# Nanobody swaps against a PqqD family protein

A phenylalanine sits on a strand at the heart of this site, with helical leucines on one side and acidic residues nearby. It belongs to our target, a PqqD family protein from Xanthomonadaceae. Every structure and outcome here comes from computation, and none was measured at the bench.

Target: MTVTTQSVTLASKVVASDDVLMQAVGDEVVLLDLASERYFGLDPVGTRIWELLPEREDLAAIHLALCDEFAAEPSRIEQDLLSLVQTLSEAGLVKVA

Starting nanobody: QVQLVESGGGVVQPGRSLRLSCAASGELHVRLGWGWYRQAPGKQRELVASILELIDRKNYADSVKGRFTISRDNSKNTMYLQMNSLKPEDTAVYYCARGILLNPRGPEGYDYWGQGTQVTVSS

A model of the two together, with the target as the first chain:
Amino acid sequence: MTVTTQSVTLASKVVASDDVLMQAVGDEVVLLDLASERYFGLDPVGTRIWELLPEREDLAAIHLALCDEFAAEPSRIEQDLLSLVQTLSEAGLVKVA
Amino acid sequence: QVQLVESGGGVVQPGRSLRLSCAASGELHVRLGWGWYRQAPGKQRELVASILELIDRKNYADSVKGRFTISRDNSKNTMYLQMNSLKPEDTAVYYCARGILLNPRGPEGYDYWGQGTQVTVSS
Repeated sequence: MTVTTQSVTLASKVVASDDVLMQAVGDEVVLLDLASERYFGLDPVGTRIWELLPEREDLAAIHLALCDEFAAEPSRIEQDLLSLVQTLSEAGLVKVA
Repeated sequence: QVQLVESGGGVVQPGRSLRLSCAASGELHVRLGWGWYRQAPGKQRELVASILELIDRKNYADSVKGRFTISRDNSKNTMYLQMNSLKPEDTAVYYCARGILLNPRGPEGYDYWGQGTQVTVSS
């Protein structure tokens, strides 16, 4: 059985990886991973999630903030948040604890 | 997670048209690249058409320019490939792909792939 790294959950604490630069483009951001020279774009919701990473203790706190800011169902917001963080982690753009 | 499902393939005569669809499920909240690739027997998978969501830039392989058109419908999370004036050399399995990189340099730069749909152009 392969040992699986932990899943991202609302209890997870998430910070931006070292050497990731951010450039604002309107209400969105472009991220540059300096080590690999790869570029990524976030839409407005993804951008808001990225901005909240340094401002909140864990994903549960981020989820609460997002529910306050967007009209979507809380369960849909949770799904999108966890999926985005998983994607960013797999791309090496965030570190998950 | 993102799942991609292709449809619209089939068998057609040369000179006819087909429209392929690629429906995506799941929300990533990243700007994505979309692409259509194809693979004929004994050949490597090759780019047919791509679109970068952030800047709406479309690219086409030389062999399909003027005949194929890539488009998307964000309200349905669906990408299309309109294939006109089909030739026998267009015969292949067509795959849709999506990726989170803004600067992919080949099929390895795409993260999500469909299962493929067969297009056969023959008399």

Numbering runs sequentially along each chain, without an antibody scheme. Each mutant is built on, and compared with, the template: the best design so far.

## H29Y/R31D/L102Q

Q: In the binder's CDR1 loop, His29 hydrogen-bonds to target Asp43 and Asp80, and Arg31 forms a salt bridge with target Glu28. In CDR3, Leu102 lies against target Tyr39 and Phe40. What happens when they become tyrosine, aspartate and glutamine?

A: Predicted binding is greatly reduced, and no reliable pose emerges. Aspartate may repel Glu28, but the effects of these swaps cannot be separated.

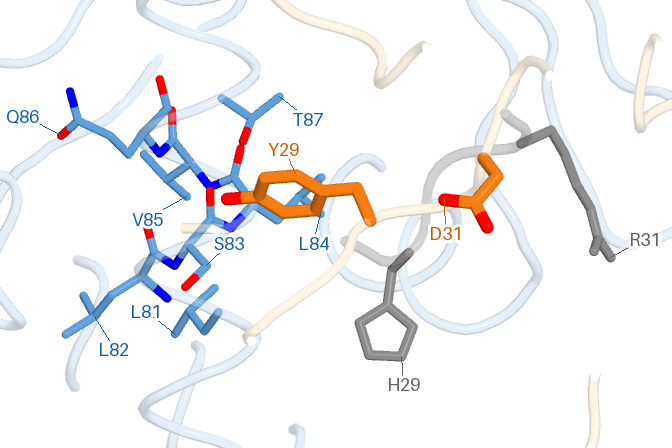
H29Y/R31D is overlaid on the template's pose near target Leu81 to Thr87, with old side chains gray, new ones orange and target residues blue. In every panel, a dashed line is a polar contact in that particular model; the description keeps to bonds found in a majority of the models.

## R31I

Q: Besides its salt bridge, binder Arg31 touches target Gly41 and Asp43 and shares a backbone hydrogen bond with Gly41. Can a branched hydrocarbon stand in?

A: On this template, the swap is predicted to be strongly deleterious. The binder's placement becomes uncertain, perhaps because this interface depends on the charge pair.

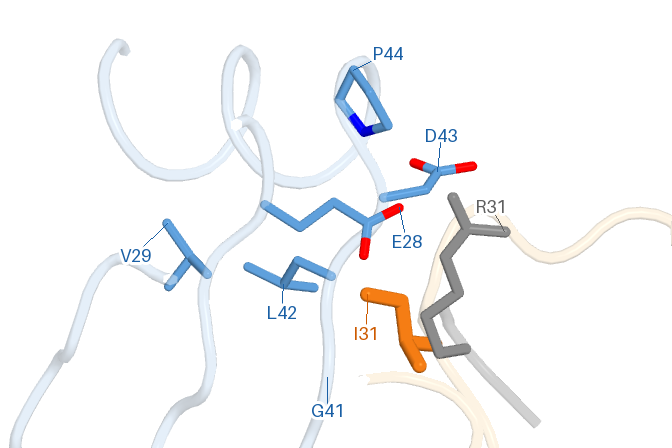
R31I is shown with target Glu28, Gly41 and Asp43.

## H29R/R31Y/L101M

Q: Binder His29 and Arg31 face the target's acids, while Leu101 in CDR3 rests on target Arg38 and Phe40. What if the arginine moves to 29, with tyrosine at 31 and methionine at 101?

A: This is a much poorer predicted binder, with no dependable pose. A positive charge may not be transferable along the loop, though any of the swaps could be responsible.

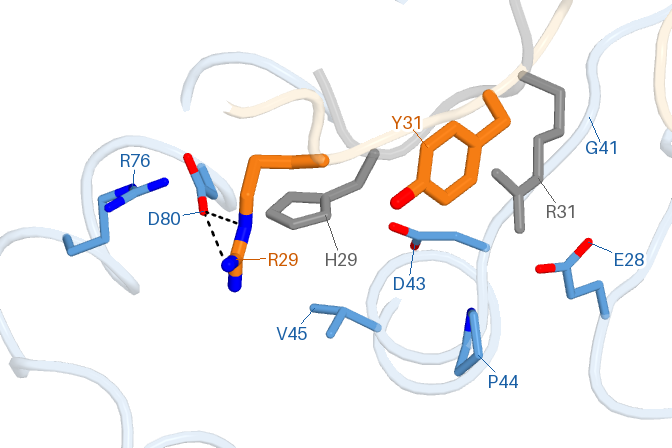
H29R/R31Y appears beside target Glu28, Asp43 and Asp80.

## R31F

Q: Could a flat phenyl ring take over from binder Arg31 against target Gly41 and Asp43?

A: Predicted binding is sharply reduced, and the complex is poorly defined. The ring offers packing surface, but presumably nothing to satisfy target Glu28.

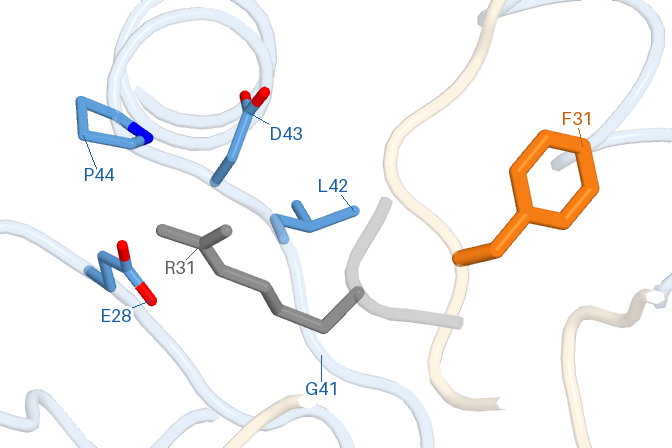
R31F is laid onto the template's pose by target Glu28 and Gly41.

## R31N

Q: Asparagine can donate hydrogen bonds. How does it fare where binder Arg31 meets target Glu28?

A: It gives a far poorer predicted binder that cannot be placed with confidence. A short, neutral amide probably lacks both the reach and the attraction of arginine.

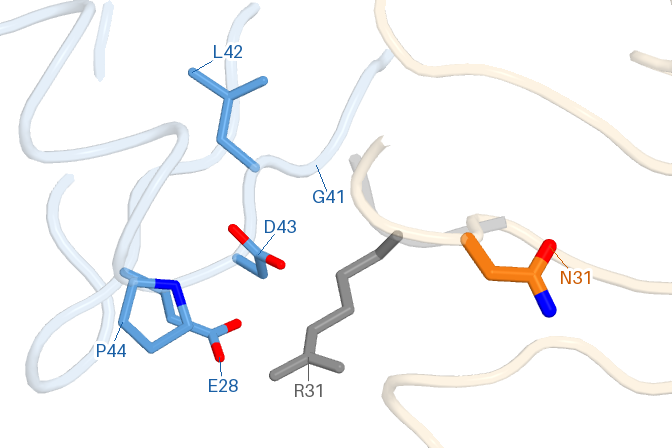
R31N is superposed on the template's pose near target Glu28 and Asp43.

## R31H

Q: Histidine is polar and can take up a proton. Can it replace binder Arg31 opposite target Glu28?

A: The swap is predicted to be highly deleterious, leaving no trustworthy pose. Histidine is shorter and mostly uncharged at neutral pH, so it is unlikely to keep the salt bridge.

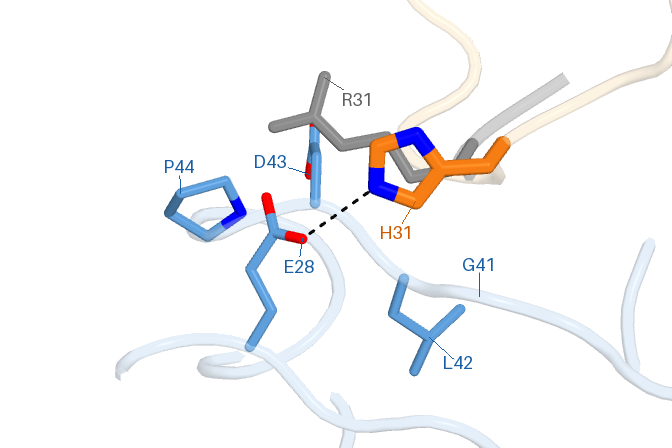
R31H is drawn with target Glu28 and Gly41 to Pro44.

## H29G

Q: Binder His29 nestles among target Asp43, Val45 and Asp80, and its backbone also bonds to that of Asp43. Is the backbone alone enough?

A: No, predicted binding is greatly reduced. The pose is unresolved, but this single swap suggests that the ring's hydrogen bonds and packing anchor CDR1. Glycine may also loosen the loop.

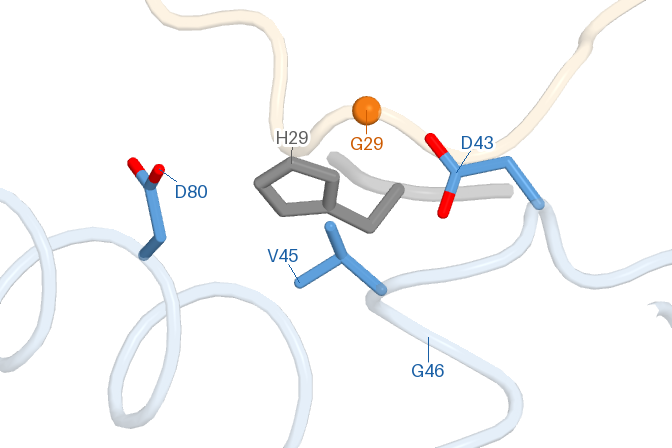
H29G is overlaid on the template's pose among target Asp43, Val45 and Asp80.

## L102Y

Q: Binder Leu102 contacts target Tyr39 and Phe40, with a backbone hydrogen bond to Tyr39. Does another aromatic ring suit those neighbours?

A: The mutant is a much poorer predicted binder, without a settled pose. Tyrosine may be too bulky to let the backbones pair.

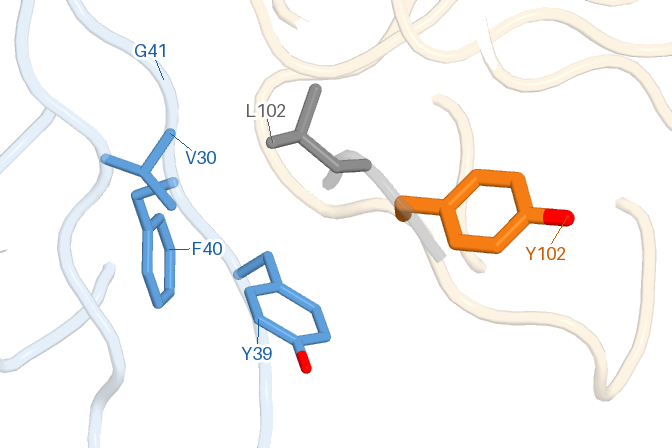
L102Y is shown with target Val30, Tyr39, Phe40 and Gly41.

## I100V

Q: Ile100, in the binder's CDR3, touches target Phe40 on the strand and Thr87 on a helix. What does trimming one carbon do?

A: Predicted binding is reduced, though less severely than in the preceding mutants. The pose is uncertain, and valine may be too short to span strand and helix.

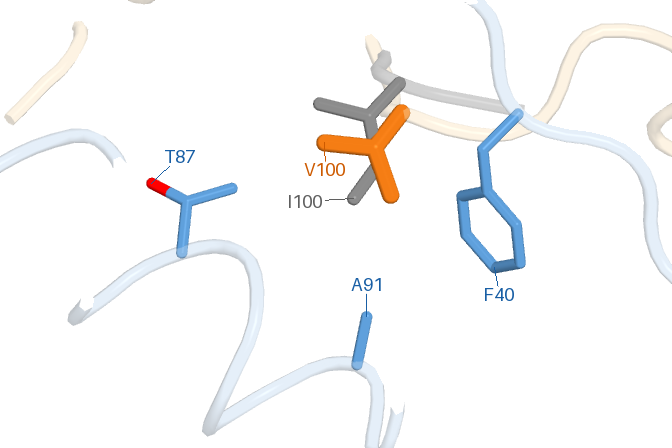
I100V appears with target Phe40, Thr87 and Ala91.

## H29K

Q: Binder His29 bonds to target Asp43 and Asp80. How does lysine, with a full positive charge, fare between them?

A: It is predicted to be strongly deleterious, and no convincing complex forms. This spot seems to need histidine's shape and bonding geometry more than a charge.

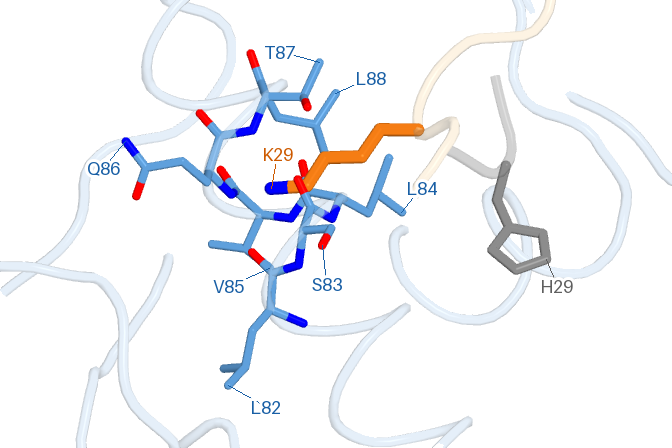
H29K is laid onto the template's pose, with target Leu82 to Leu88 drawn.

## G33S

Q: Gly33, in the binder's CDR1, makes no lasting contact with the target. Does giving it a small polar side chain matter?

A: Predicted binding is greatly improved, and this mutant becomes the template. Ser33 has no steady target partner either, so contacts do not explain the gain. Serine might restrain the loop in a useful shape.

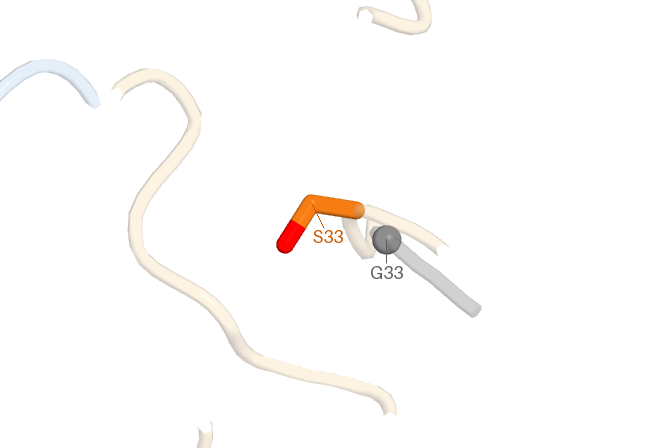
G33S is shown with no target residue close enough to draw.

## H29G/L101G/N103Y

Q: Binder His29 holds target Asp43 and Asp80, and binder Leu101 leans on target Arg38. In CDR3, Asn103 hydrogen-bonds to the target backbone at Glu37 and Tyr39. What follows from two glycines and a tyrosine?

A: The result is a far poorer predicted binder, and its pose shifts. Binder Gly29 loses steady contact, Gly101 only grazes target Phe40, and Tyr103 scarcely reaches target Glu28. Both loops probably lose their footing.

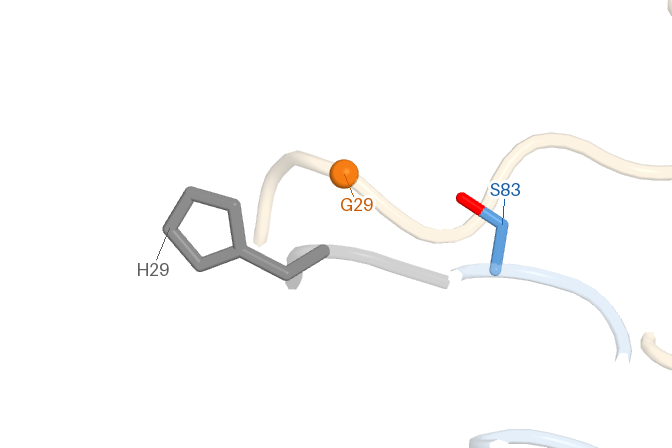
H29G is shown near target Ser83, with the template laid onto the mutant's pose.

## H29Y/V30Y/R31G

Q: Binder Val30 touches target Leu42, flanked by His29 and Arg31 with their acidic partners. What if this stretch becomes tyrosine, tyrosine, glycine?

A: Predicted binding is heavily reduced, with no credible pose. Losing the polar contacts on both flanks could account for that, so we learn little about position 30.

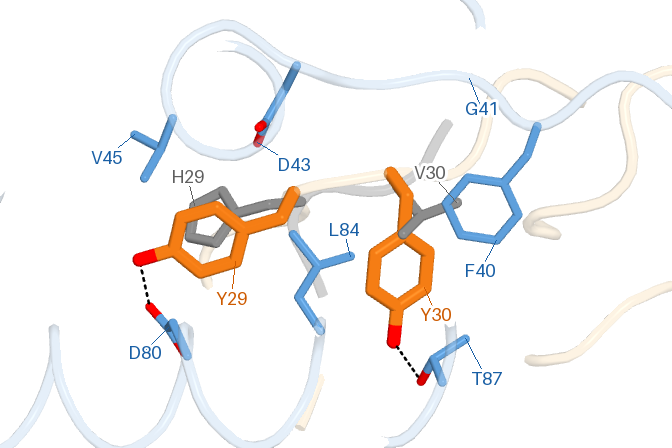
H29Y/V30Y is drawn with target Phe40, Asp43, Asp80 and Leu84.

## V30M

Q: Suppose only binder Val30 changes, putting a longer, flexible side chain against target Leu42. What then?

A: The swap is predicted to be beneficial and joins Ser33 in the template. Met30 keeps the Leu42 contact and reaches target Phe40, Leu84 and Leu88, apparently filling a hydrophobic hollow between strand and helix. Binder Leu102 also gains contact with target Val30 and Gly41.

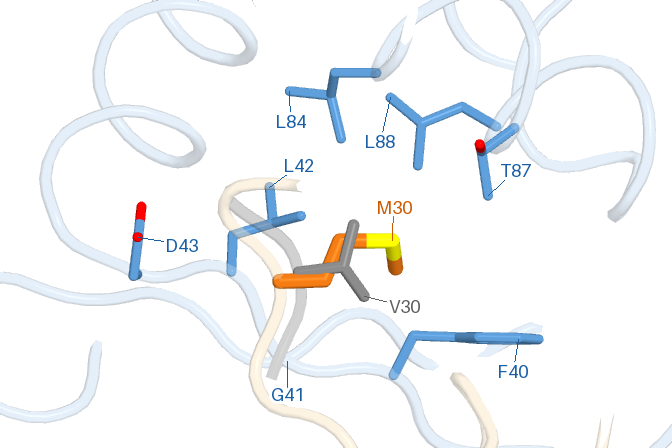
V30M appears among target Phe40, Leu42, Leu84 and Leu88.

## H29F/M30S/L102E

Q: Binder His29 bonds to the target's aspartates, Met30 occupies the hollow, and Leu102 covers target Val30 and Tyr39 to Gly41. How do phenylalanine, serine and glutamate compare?

A: Together they are predicted to be severely deleterious, and the pose is indeterminate. Each is a plausible cause: phenylalanine cannot donate histidine's hydrogen bonds, serine is too small for the hollow, and glutamate brings charge to a nonpolar patch.

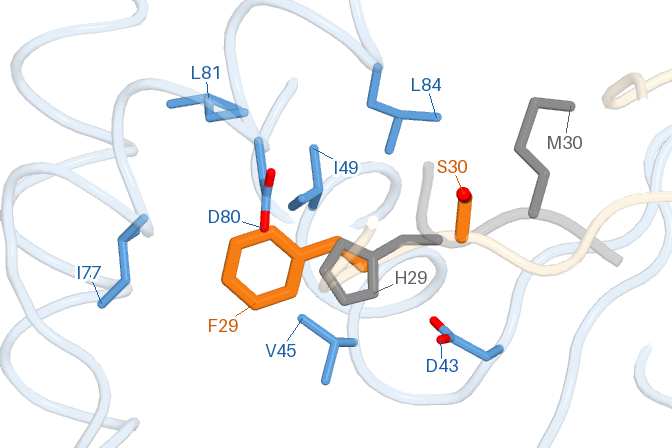
H29F/M30S is shown with target Asp43, Val45, Asp80 and Leu84.

## L101P

Q: Binder Leu101 rests against target Arg38 and Phe40. What does a rigid proline do here?

A: Predicted binding is much reduced, and the binder has no clear placement. Proline may distort CDR3 just where binder Leu102 pairs with the backbone of target Tyr39.

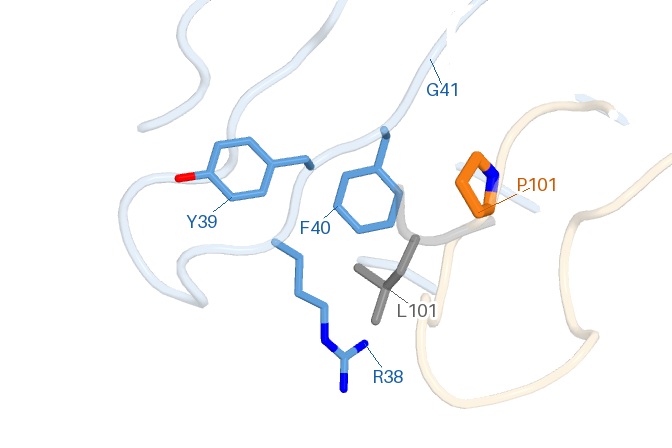
L101P is drawn beside target Arg38 to Gly41.

## R31I/G99S/N103F

Q: Binder Arg31 pairs with target Glu28. In CDR3, Gly99 has no regular target contact, and Asn103 bonds to the backbone of target Glu37 and Tyr39. What do isoleucine, serine and phenylalanine bring?

A: They make a better predicted binder, and all three enter the template. Ile31 gives up the salt bridge, keeps the backbone bond to target Gly41, and touches Gly41 and Leu42. Phe103 lies against target Tyr39, while Ser99 still has no steady partner.

Recall that R31I alone is predicted to be strongly deleterious in the starting design. Binder Ser33, Met30 or the accompanying swaps may make the salt bridge dispensable, but no single swap can claim this gain.

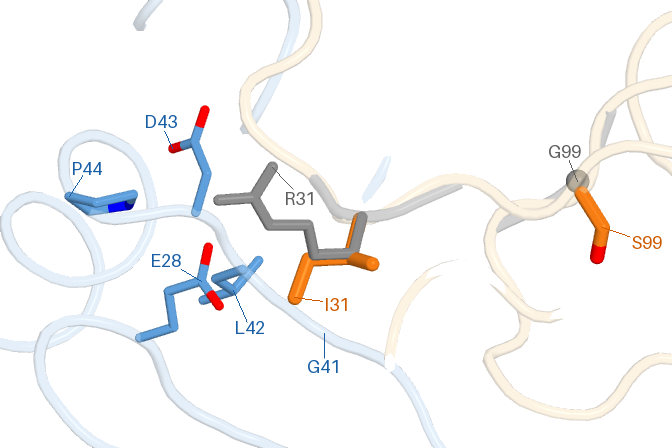
R31I/G99S appears with target Glu28, Gly41 and Leu42.

## L28T/H29G/I31R

Q: In CDR1, binder Leu28 touches target Ser83 and Thr87, His29 engages target Asp43, Val45 and Asp80, and Ile31 meets target Gly41 and Leu42. What if we shrink the first two and restore the arginine?

A: Predicted binding is reduced, so the template stands. Arg31 regains its salt bridge to target Glu28, but Thr28 merely brushes target Leu84, and Gly29 retains only the backbone bond to Asp43. The lost side-chain contacts likely outweigh the restored charge pair.

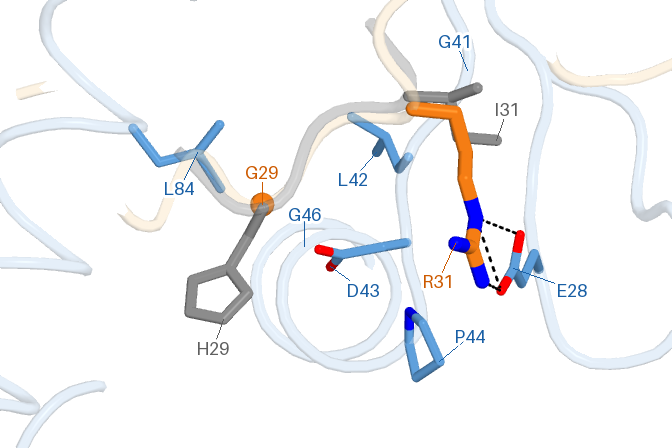
H29G/I31R is shown with target Glu28, Gly41, Asp43 and Leu84.

## What this target wants

The best design overall carries V30M/R31I/G33S/G99S/N103F and is a far better predicted binder than the start.

Final nanobody: QVQLVESGGGVVQPGRSLRLSCAASGELHMILSWGWYRQAPGKQRELVASILELIDRKNYADSVKGRFTISRDNSKNTMYLQMNSLKPEDTAVYYCARSILLFPRGPEGYDYWGQGTQVTVSS

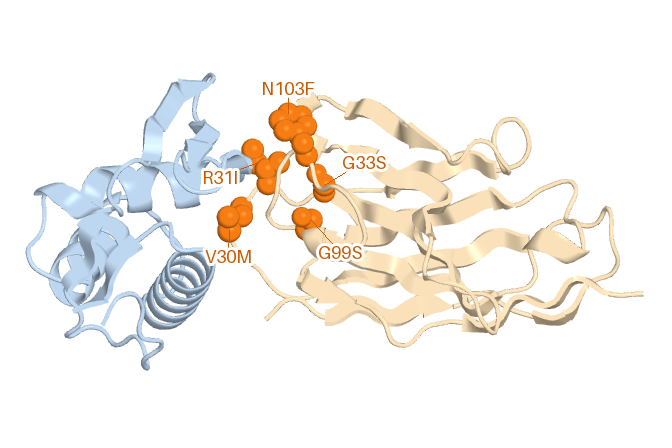
The final complex shows the target in pale blue and the binder in pale orange, with side chains that differ from the start as orange spheres.

The predictions favor a binder that hydrogen-bonds its backbone to target Tyr39, Gly41 and Asp43 and surrounds target Phe40 with nonpolar side chains. In CDR1, they favor histidine at 29 between the target's aspartates, methionine at 30 reaching the helical leucines, and serine over glycine at 33, despite its lack of steady contact. In CDR3, they favor isoleucine at 100 and leucines at 101 and 102.

Binder position 31 depends on context: arginine leads in the starting design, while isoleucine serves in the final one. Support for binder Leu28, Ser99 and Phe103 comes only from combined swaps. The predictions argue against glycine or lysine at 29, a shorter side chain at 100, proline at 101 and tyrosine at 102.